# An antibody against a helix and loop of a DUF302 protein

A leucine sits on a helix of the target, a bacterial DUF302 domain-containing protein, offering a hydrophobic side chain among charged neighbors. The starting antibody Fv surrounds it with all three CDR loops of its heavy chain (HC), while the light chain (LC) reaches toward a pair of target arginines.

Target sequence: MKAELPLTFGEALERVKRALLEQGFGTLTEVDVRAVLKEKLGMEFRRYAILGACNPRLSSRALAADLEAGLVLPCNVVVYEEGEKTVLLIADPETMMAPLGKPELDAVAREAKARLERVVAGLGS

Starting antibody: VH: QVQLVQSGAEVKKPGASVKVSCKASGYTFADYLTHWVRQAPGQGLEWMGYIYPKEGFIKYNEKFRGKATMTSDTSASTAYMELSSLRSDDTAVYYCARQLVEDLVMDYWGQGTTVTVSS VL: DIVMTQSPSTLSASVGDRVTITCKASQDIDKDLAWYQQKPGKAPKLLISDADTLESGVPSRFSGSGSGTEFTLTISSLQPDDFATYFCQQYPTGSRTFGQGTKLEIK

A model of the two together, with the target as the first chain:
């Protein structure tokens, strides 16, 4: 899932976190990729954040069905700067869980995807 | 035991302000959203907004932007709502209510605070 | 904002009756709907989340159903404790809106 936001990186990051919260996703992890690359490699990079978005009810159902679901949890949400816009990428839960081959994950993935689609829709206003 | 205890009833004149408190116990206050909901006499429920201390997020229903100011004190496990420039149509019961992030519903409510605005 | 319309506004019933209250959303809200019960002078109490999931401690005579735009709250056999006002509430966006309420009165 992808969207372009007419916002600065900082504004977009805050709005994305708020939209996730309103759909039941807390932000468990946040990686500041620009800071990491500058610190570790001395590399200049665009503002780029990777968020680990988690809904514990959905995550616990996925793990109850298959402990290997942890390979695709929490859901990755990417926010990066592109010129005067900011780009949002959200991992599709159905695509991410399909390789695990567990039909029991289908309902969890559908619900997660539906909520994340509302996140994207809420940001388009 | 989850509990939200609100401050007592207030009687105010038009043009005054009032600050209502909502003290939480039995849970980690910062990890939950605290909503404010009003109910005018004989009327239904109207959502005013929420505060989420963990991320510092505050959201207002646009109807109440500029009228209501929501704050919190995490060390006191207390949410506050201040109403400014009171008018007679601000007379209502004001409730606080908590929401766990993933539940999306208001599962525990304070007892309500009656604010009466009269000249 | 999503408009929630409840019907009826007032309902008179007797103990033992089956009661149905409806709530209509102005747009598709999937199953993101809650039901609350409020008694006079008291705060609302959450009864049902996700349109049809009973909250802990709520009697099994309460049930909810629906998805999309139409939802119902049913009390299968009305008890004296059930005379109250009932509100539906949507939550799929950051703005929460309530129905206008249904007052359930003793006949």
């Amino acid at each position: 899932m992808k969207a372009e936001l007419p916002l600065t990186f900082g504004e977009a990051l805050e709005r994305v976190k708020r939209a996730l919260l309103e759909q039941g996703f807390g932000t468990l992890t946040e990686v500041d990729v620009r800071a990491v690359l500058k610190e570790k490699l001395g590399m200049e990079f665009r503002r780029y954040a990777i968020l680990g978005a988690c809904n514990p009810r959905l995550s616990s159902r996925a793990l109850a069905a298959d402990l290997e679901a942890g390979l695709v949890l929490p859901c990755n949400v990417v926010v990066y700067e592109e010129g005067e816009k900011t780009v949002l990428l959200i991992a599709d839960p159905e695509t991410m869980m399909a390789p695990l081959g567990k039909p029991e994950l289908d309902a969890v993935a559908r619900e997660a995807k539906a909520r994340l689609e509302r996140v994207v829709a809420g940001l388009g206003s | 035991q989850v509990q939200l205890v609100q401050s007592g009833a207030e009687v105010k004149k038009p043009g005054a302000s009032v600050k209502v408190s909502c003290k939480a116990s039995g849970y980690t206050f910062a990890d939950y959203l605290t909503h404010w909901v009003r109910q005018a006499p004989g009327q239904g429920l109207e959502w005013m907004g929420y505060i989420y201390p963990k991320e510092g997020f505050i959201k207002y229903n646009e109807k109440f932007r500029g009228k209501a100011t929501m704050t919190s004190d995490t060390s006191a496990s207390t949410a506050y709502m201040e109403l400014s420039s009171l008018r007679s149509d601000d007379t209502a019961v004001y409730y606080c209510a908590r929401q766990l992030v993933e539940d999306l519903v208001m599962d525990y409510w304070g007892q309500g605070t009656t604010v009466t605005v009269s000249s | 904002d999503i408009v929630m319309t409840q019907s009826p506004s007032t309902l008179s019933a007797s103990v033992g009756d089956r009661v149905t209250i409806t709530c209509k959303a102005s747009q598709d809200i999937d199953k993101d709907l809650a039901w609350y019960q409020q008694k006079p002078g008291k705060a609302p109490k959450l009864l049902i989340s996700d349109a049809d999931t009973l909250e802990s401690g709520v009697p099994s005579r309460f049930s909810g159903s629906g998805s999309g735009t139409e939802f119902t709250l049913t009390i299968s056999s009305l008890q004296p404790d059930d005379f109250a006002t009932y509100f539906c509430q949507q939550y799929p966006t950051g703005s929460r809106t309530f129905g206008q309420g249904t007052k359930l009165e003793i006949k």

All structures and outcomes here are computed rather than measured, so real binding may differ. Each mutant is compared with the baseline, the best design so far. Antibody residues carry HC or LC and are numbered sequentially along each chain.

## The acidic rim of the antibody

HC Glu55 to Pro, in CDR-H2, is predicted to bind far more weakly. The glutamate only grazes target Lys17 and Thr27, yet the mutant cannot be placed reliably on the target. Proline restricts the backbone and removes an amide hydrogen, so it may distort the loop.

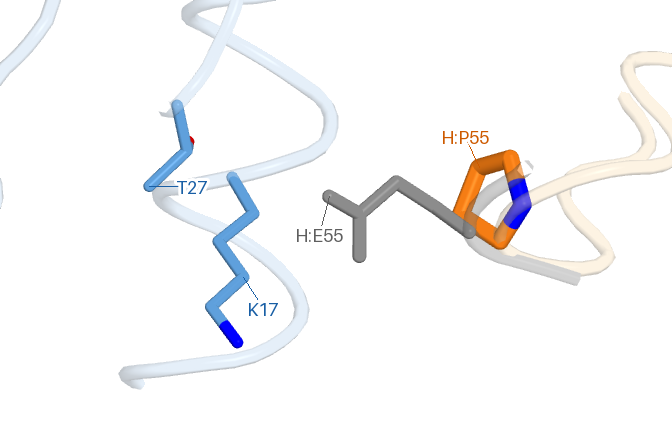
HC Glu55 to Pro, with the old side chain in gray, the new one in orange, and target Lys17 and Thr27 in blue. Each close-up shows one of several predicted models, with close polar atoms joined by dashes; only those that persist from model to model count as bonds in the text.

LC Asp30 to Asn, in CDR-L1, leaves predicted affinity about the same and is not kept. The aspartate forms a salt bridge with target Arg118, whereas the neutral amide finds no lasting partner. That particular bridge appears to contribute little.

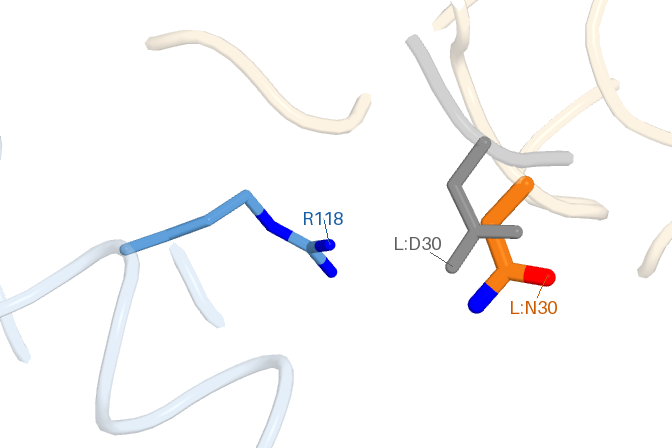
LC Asp30 to Asn beside target Arg118.

LC Asp50 to Ser, in CDR-L2, comes out ahead in the prediction and becomes the baseline. Neither residue holds a steady contact with the target, so the contacts do not explain the gain.

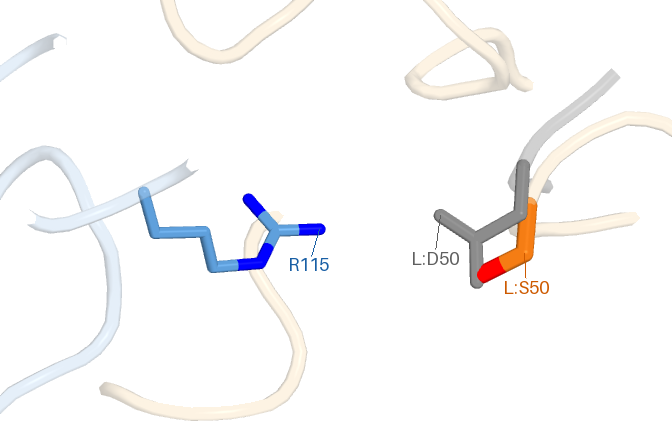
LC Asp50 to Ser, shown with target Arg115.

## Around the end of the target helix

HC Leu104 to Gly, in CDR-H3, is predicted to destabilize the complex. The leucine rests against target Gln23 and Gly24, where the helix gives way to a loop, and glycine has no side chain to cover that surface. HC Val101 also loses its packing against target Leu21 and Gly24, and LC Asp32 its salt bridge to target Arg118. The leucine, which stays, may help seat its neighbors.

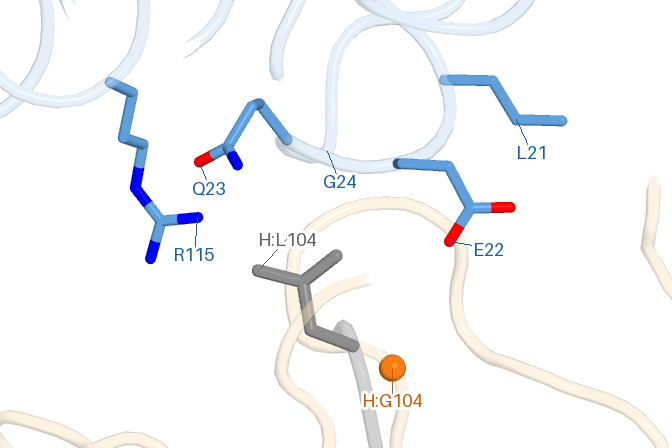
HC Leu104 to Gly near target Leu21, Glu22, Gln23, Gly24 and Arg115.

HC Tyr50 to Asn, in CDR-H2, ranks about level with the baseline and is set aside. The tyrosine lies against target Leu21 and Glu22 and hydrogen-bonds to the latter, while the shorter asparagine keeps none of this. A new salt bridge from HC Glu55 to target Lys17 may offset the loss.

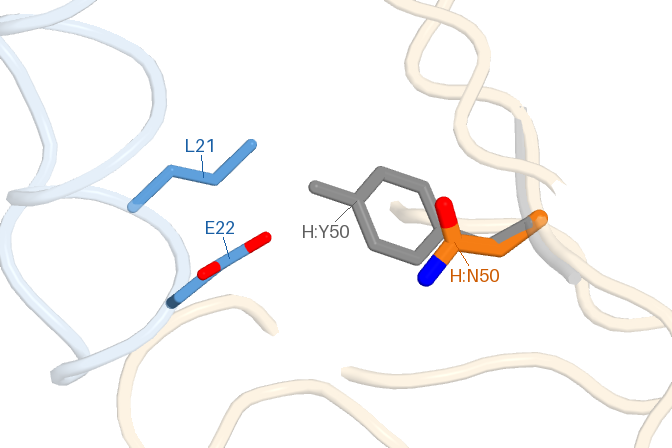
HC Tyr50 to Asn facing target Leu21 and Glu22.

## Facing the target's arginines

With LC Asp32 to Gln, in CDR-L1, predicted affinity is lower. The aspartate pairs its negative charge with both target Arg115 and Arg118, whereas glutamine merely brushes target Gln23 and Arg118. Polarity alone seems a poor substitute for charge here.

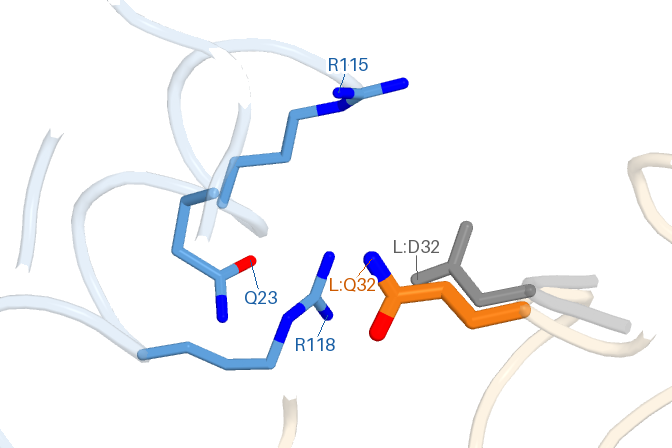
LC Asp32 to Gln with target Gln23, Arg115 and Arg118.

HC Glu102 to Leu, in CDR-H3, comes out far behind in the prediction. The glutamate lies along target Asn55, Pro56 and Arg57, but the mutant yields no trustworthy arrangement of the complex. A branched, hydrophobic side chain may fit badly against this largely polar patch.

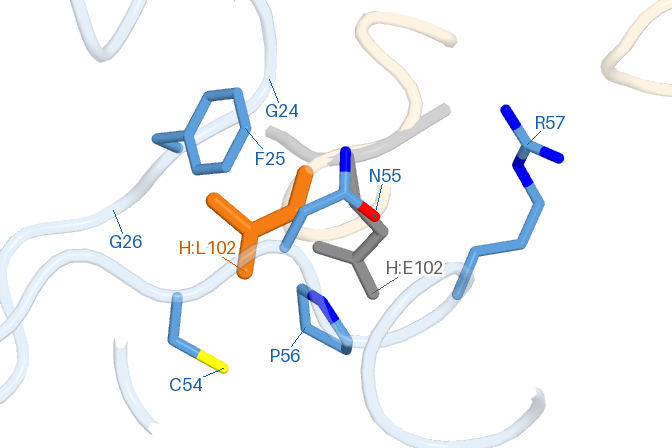
HC Glu102 to Leu beside target Gly24 through Gly26 and Cys54 through Arg57.

LC Asp32 to Arg is predicted to bind more weakly. The salt bridges to target Arg115 and Arg118 give way to a positive charge near Arg118, which probably repels it. New contacts appear elsewhere: HC Glu55 pairs with target Lys17, the HC Glu102 backbone hydrogen-bonds to target Arg115, and LC Thr93 meets target Glu22. They apparently fail to compensate, and the baseline keeps its aspartate.

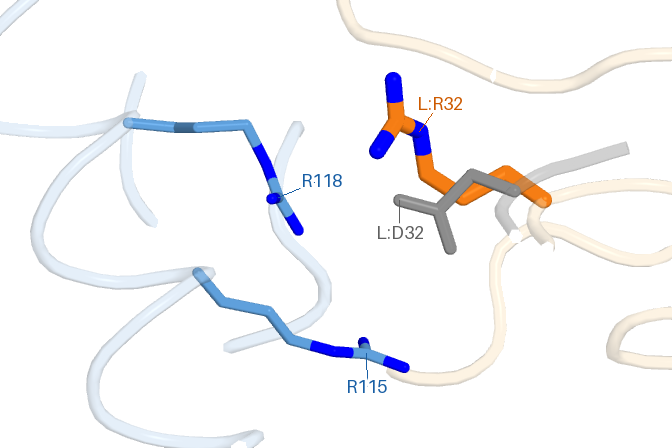
LC Asp32 to Arg opposite target Arg115 and Arg118.

## The heavy-chain loops

HC Tyr32 to Ala, in CDR-H1, is predicted to stabilize the complex and joins LC Ser50 in the baseline. Neither side chain engages the target steadily, but in the mutant HC Glu55 forms a salt bridge with target Lys17 and HC Val101 gains packing against target Phe25. The benefit is probably indirect, with removal of the ring letting nearby loops settle differently.

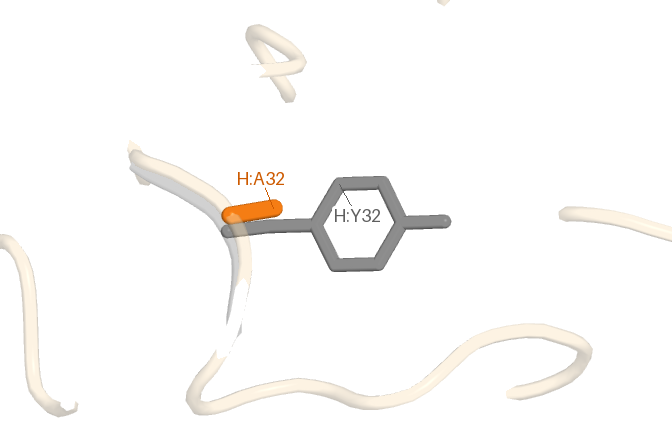
HC Tyr32 to Ala, with no target residue near enough to be drawn.

Predicted affinity is far lower for HC Tyr52 to Gly, in CDR-H2. The tyrosine covers target Leu21, and without it the antibody has no dependable position on the target. Glycine likely both uncovers the hydrophobic leucine and loosens the loop, and the tyrosine is retained.

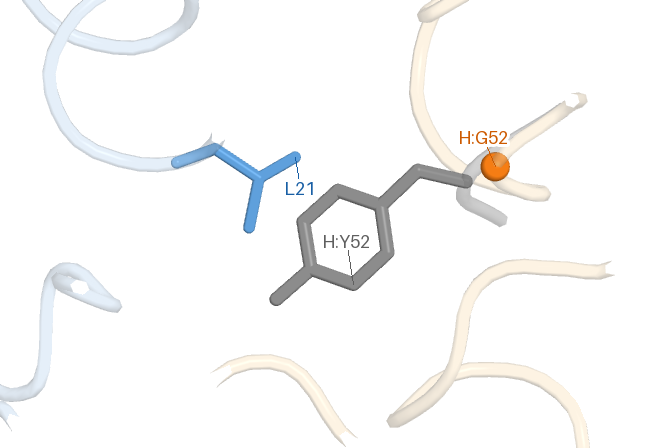
HC Tyr52 to Gly next to target Leu21.

HC Glu102 to Gly is predicted to bind more tightly and is carried forward. Where glutamate presses against target Pro56 and Arg57, glycine only skims those residues, along with target Gly24 and Asn55. Given the result with leucine, this suggests a cramped spot where room or backbone flexibility is worth more than side-chain contact.

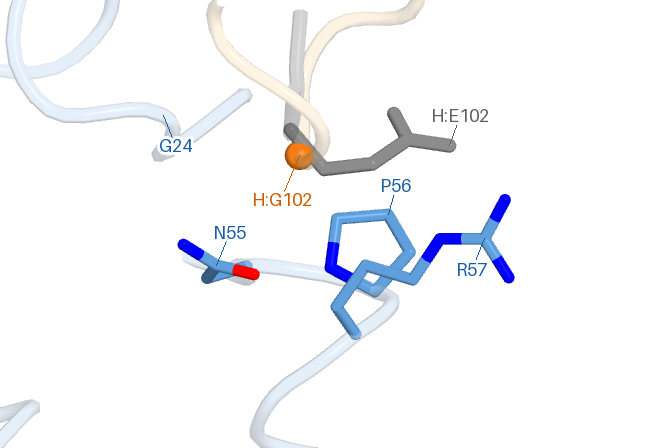
HC Glu102 to Gly with target Gly24, Asn55, Pro56 and Arg57.

## Along the helix face and its adjoining loop

HC Phe57 to Gly, in CDR-H2, ranks far lower than the new baseline. The ring lies across target Glu14, Lys17 and Arg18, charged residues whose carbon stems can offer a nonpolar surface. Glycine gives up that packing. The HC Ile58 backbone also loses its hydrogen bond to target Arg18, and LC Arg96 its salt bridge to target Glu22, suggesting that the ring steadies a wider region.

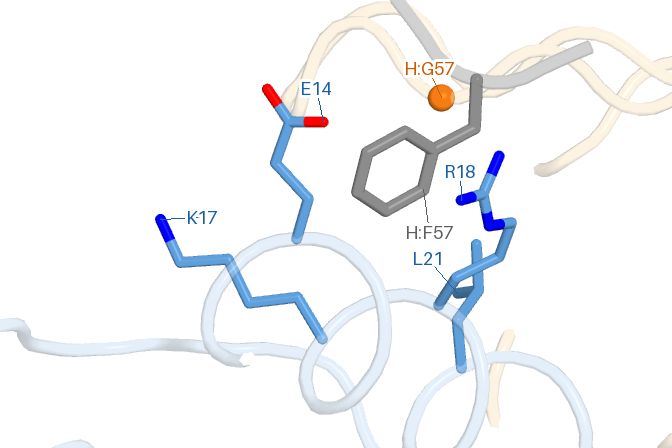
HC Phe57 to Gly over target Glu14, Lys17, Arg18 and Leu21.

HC Tyr50 to Asn, now made on the updated baseline, leaves predicted binding essentially unchanged and is not adopted. The hydrogen bond and packing with target Glu22 disappear, as does the salt bridge from LC Arg96, while HC Lys59 gains packing against that glutamate. The tyrosine thus looks replaceable in both backgrounds.

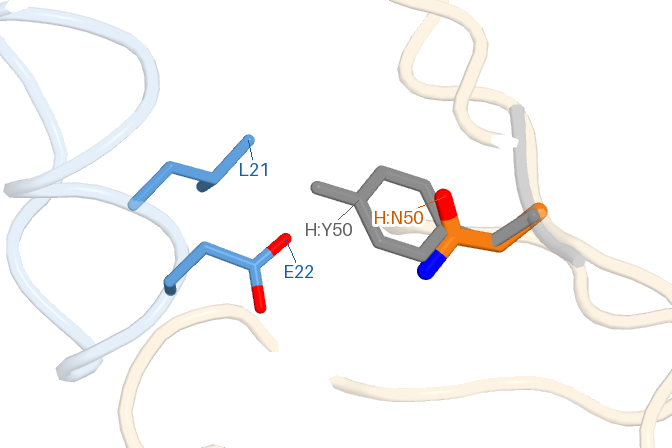
HC Tyr50 to Asn alongside target Leu21 and Glu22.

LC Pro92 to Phe, in CDR-L3, comes out about even in the prediction, so proline stays. Both residues hydrogen-bond to target Gln23 through the backbone. The new ring leans on target Arg118 and HC Lys59 gains packing against target Glu22, but LC Arg96 loses its bridge to that glutamate. These changes may cancel out.

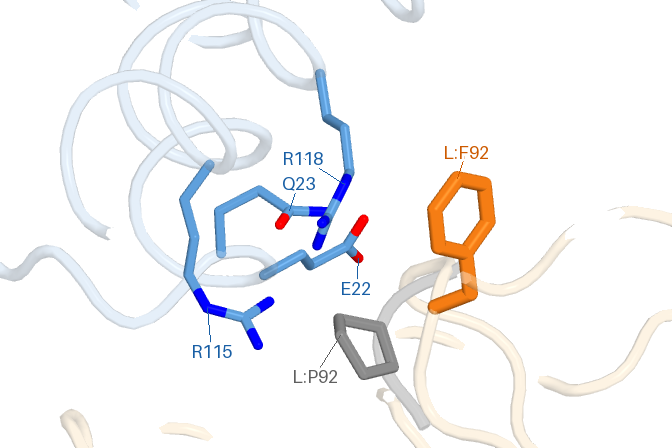
LC Pro92 to Phe among target Glu22, Gln23, Arg115 and Arg118.

HC Val101 to Ile, in CDR-H3, makes little difference to predicted affinity and is not kept. Valine nestles against target Leu21, Gly24 and Phe25, while isoleucine, one carbon larger, meets target Pro56 instead. It seems to trade one nonpolar resting place for another.

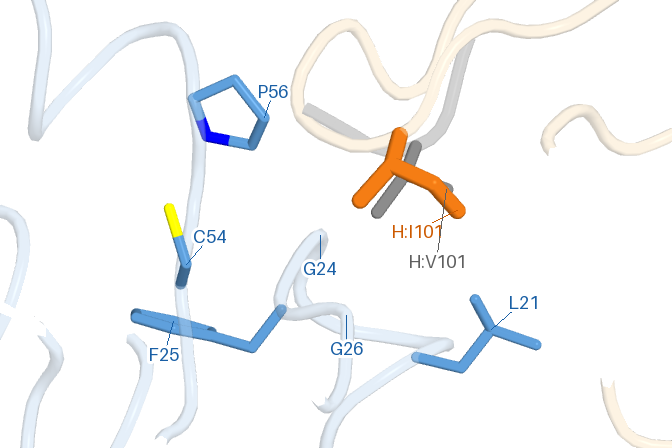
HC Val101 to Ile near target Leu21, Gly24, Phe25 and Pro56.

HC Phe57 to Trp ranks lower, and the baseline stands. The larger ring keeps target Lys17 and Arg18 but exchanges Glu14 for Leu21. Meanwhile HC Ile58 loses its backbone hydrogen bond to target Arg18, and HC Val101 its contact with target Phe25. Taken with the glycine mutant, this suggests that phenylalanine is about the size this spot accommodates.

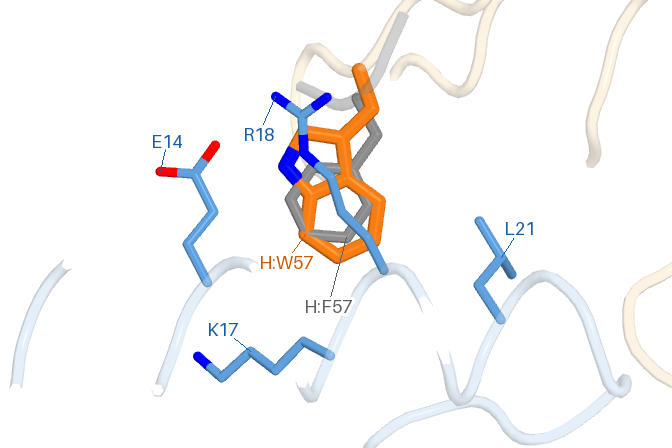
HC Phe57 to Trp against target Glu14, Lys17, Arg18 and Leu21.

## The whole interface

The best design combines LC Asp50 to Ser, HC Tyr32 to Ala and HC Glu102 to Gly. It ranks far higher than the starting antibody, and its interface is predicted with confidence.

Final antibody: VH: QVQLVQSGAEVKKPGASVKVSCKASGYTFADALTHWVRQAPGQGLEWMGYIYPKEGFIKYNEKFRGKATMTSDTSASTAYMELSSLRSDDTAVYYCARQLVGDLVMDYWGQGTTVTVSS VL: DIVMTQSPSTLSASVGDRVTITCKASQDIDKDLAWYQQKPGKAPKLLISSADTLESGVPSRFSGSGSGTEFTLTISSLQPDDFATYFCQQYPTGSRTFGQGTKLEIK

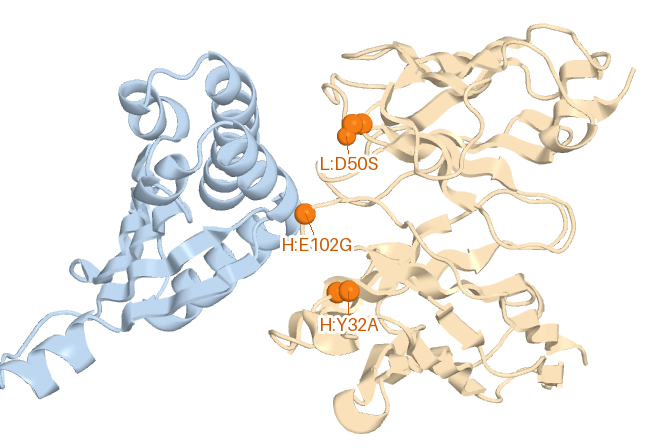
The final complex, with the target in pale blue, the antibody in pale orange and the side chains that differ from the start as orange spheres.

Against this target, the predictions favor aromatic cover for the helix, with HC Tyr52 on target Leu21 and HC Phe57 across target Glu14, Lys17 and Arg18. By the adjoining loop they favor aliphatic side chains: leucine at HC 104, and valine or isoleucine at HC 101. A negative charge is preferred at LC 32, facing target Arg115 and Arg118, while LC Asp30, HC Tyr50 and LC Pro92 each tolerate the replacement tried. The salt bridges from HC Lys59 and LC Arg96 to target Glu22, and from HC Asp103 to target Arg57, are present but not tested directly.

Small residues fare better at HC 102 and, away from steady contact, at HC 32 and LC 50. The predictions argue against proline at HC 55, leucine at HC 102, tryptophan at HC 57, a neutral amide or positive charge at LC 32, and stripping away the side chains of HC Tyr52, HC Phe57 or HC Leu104.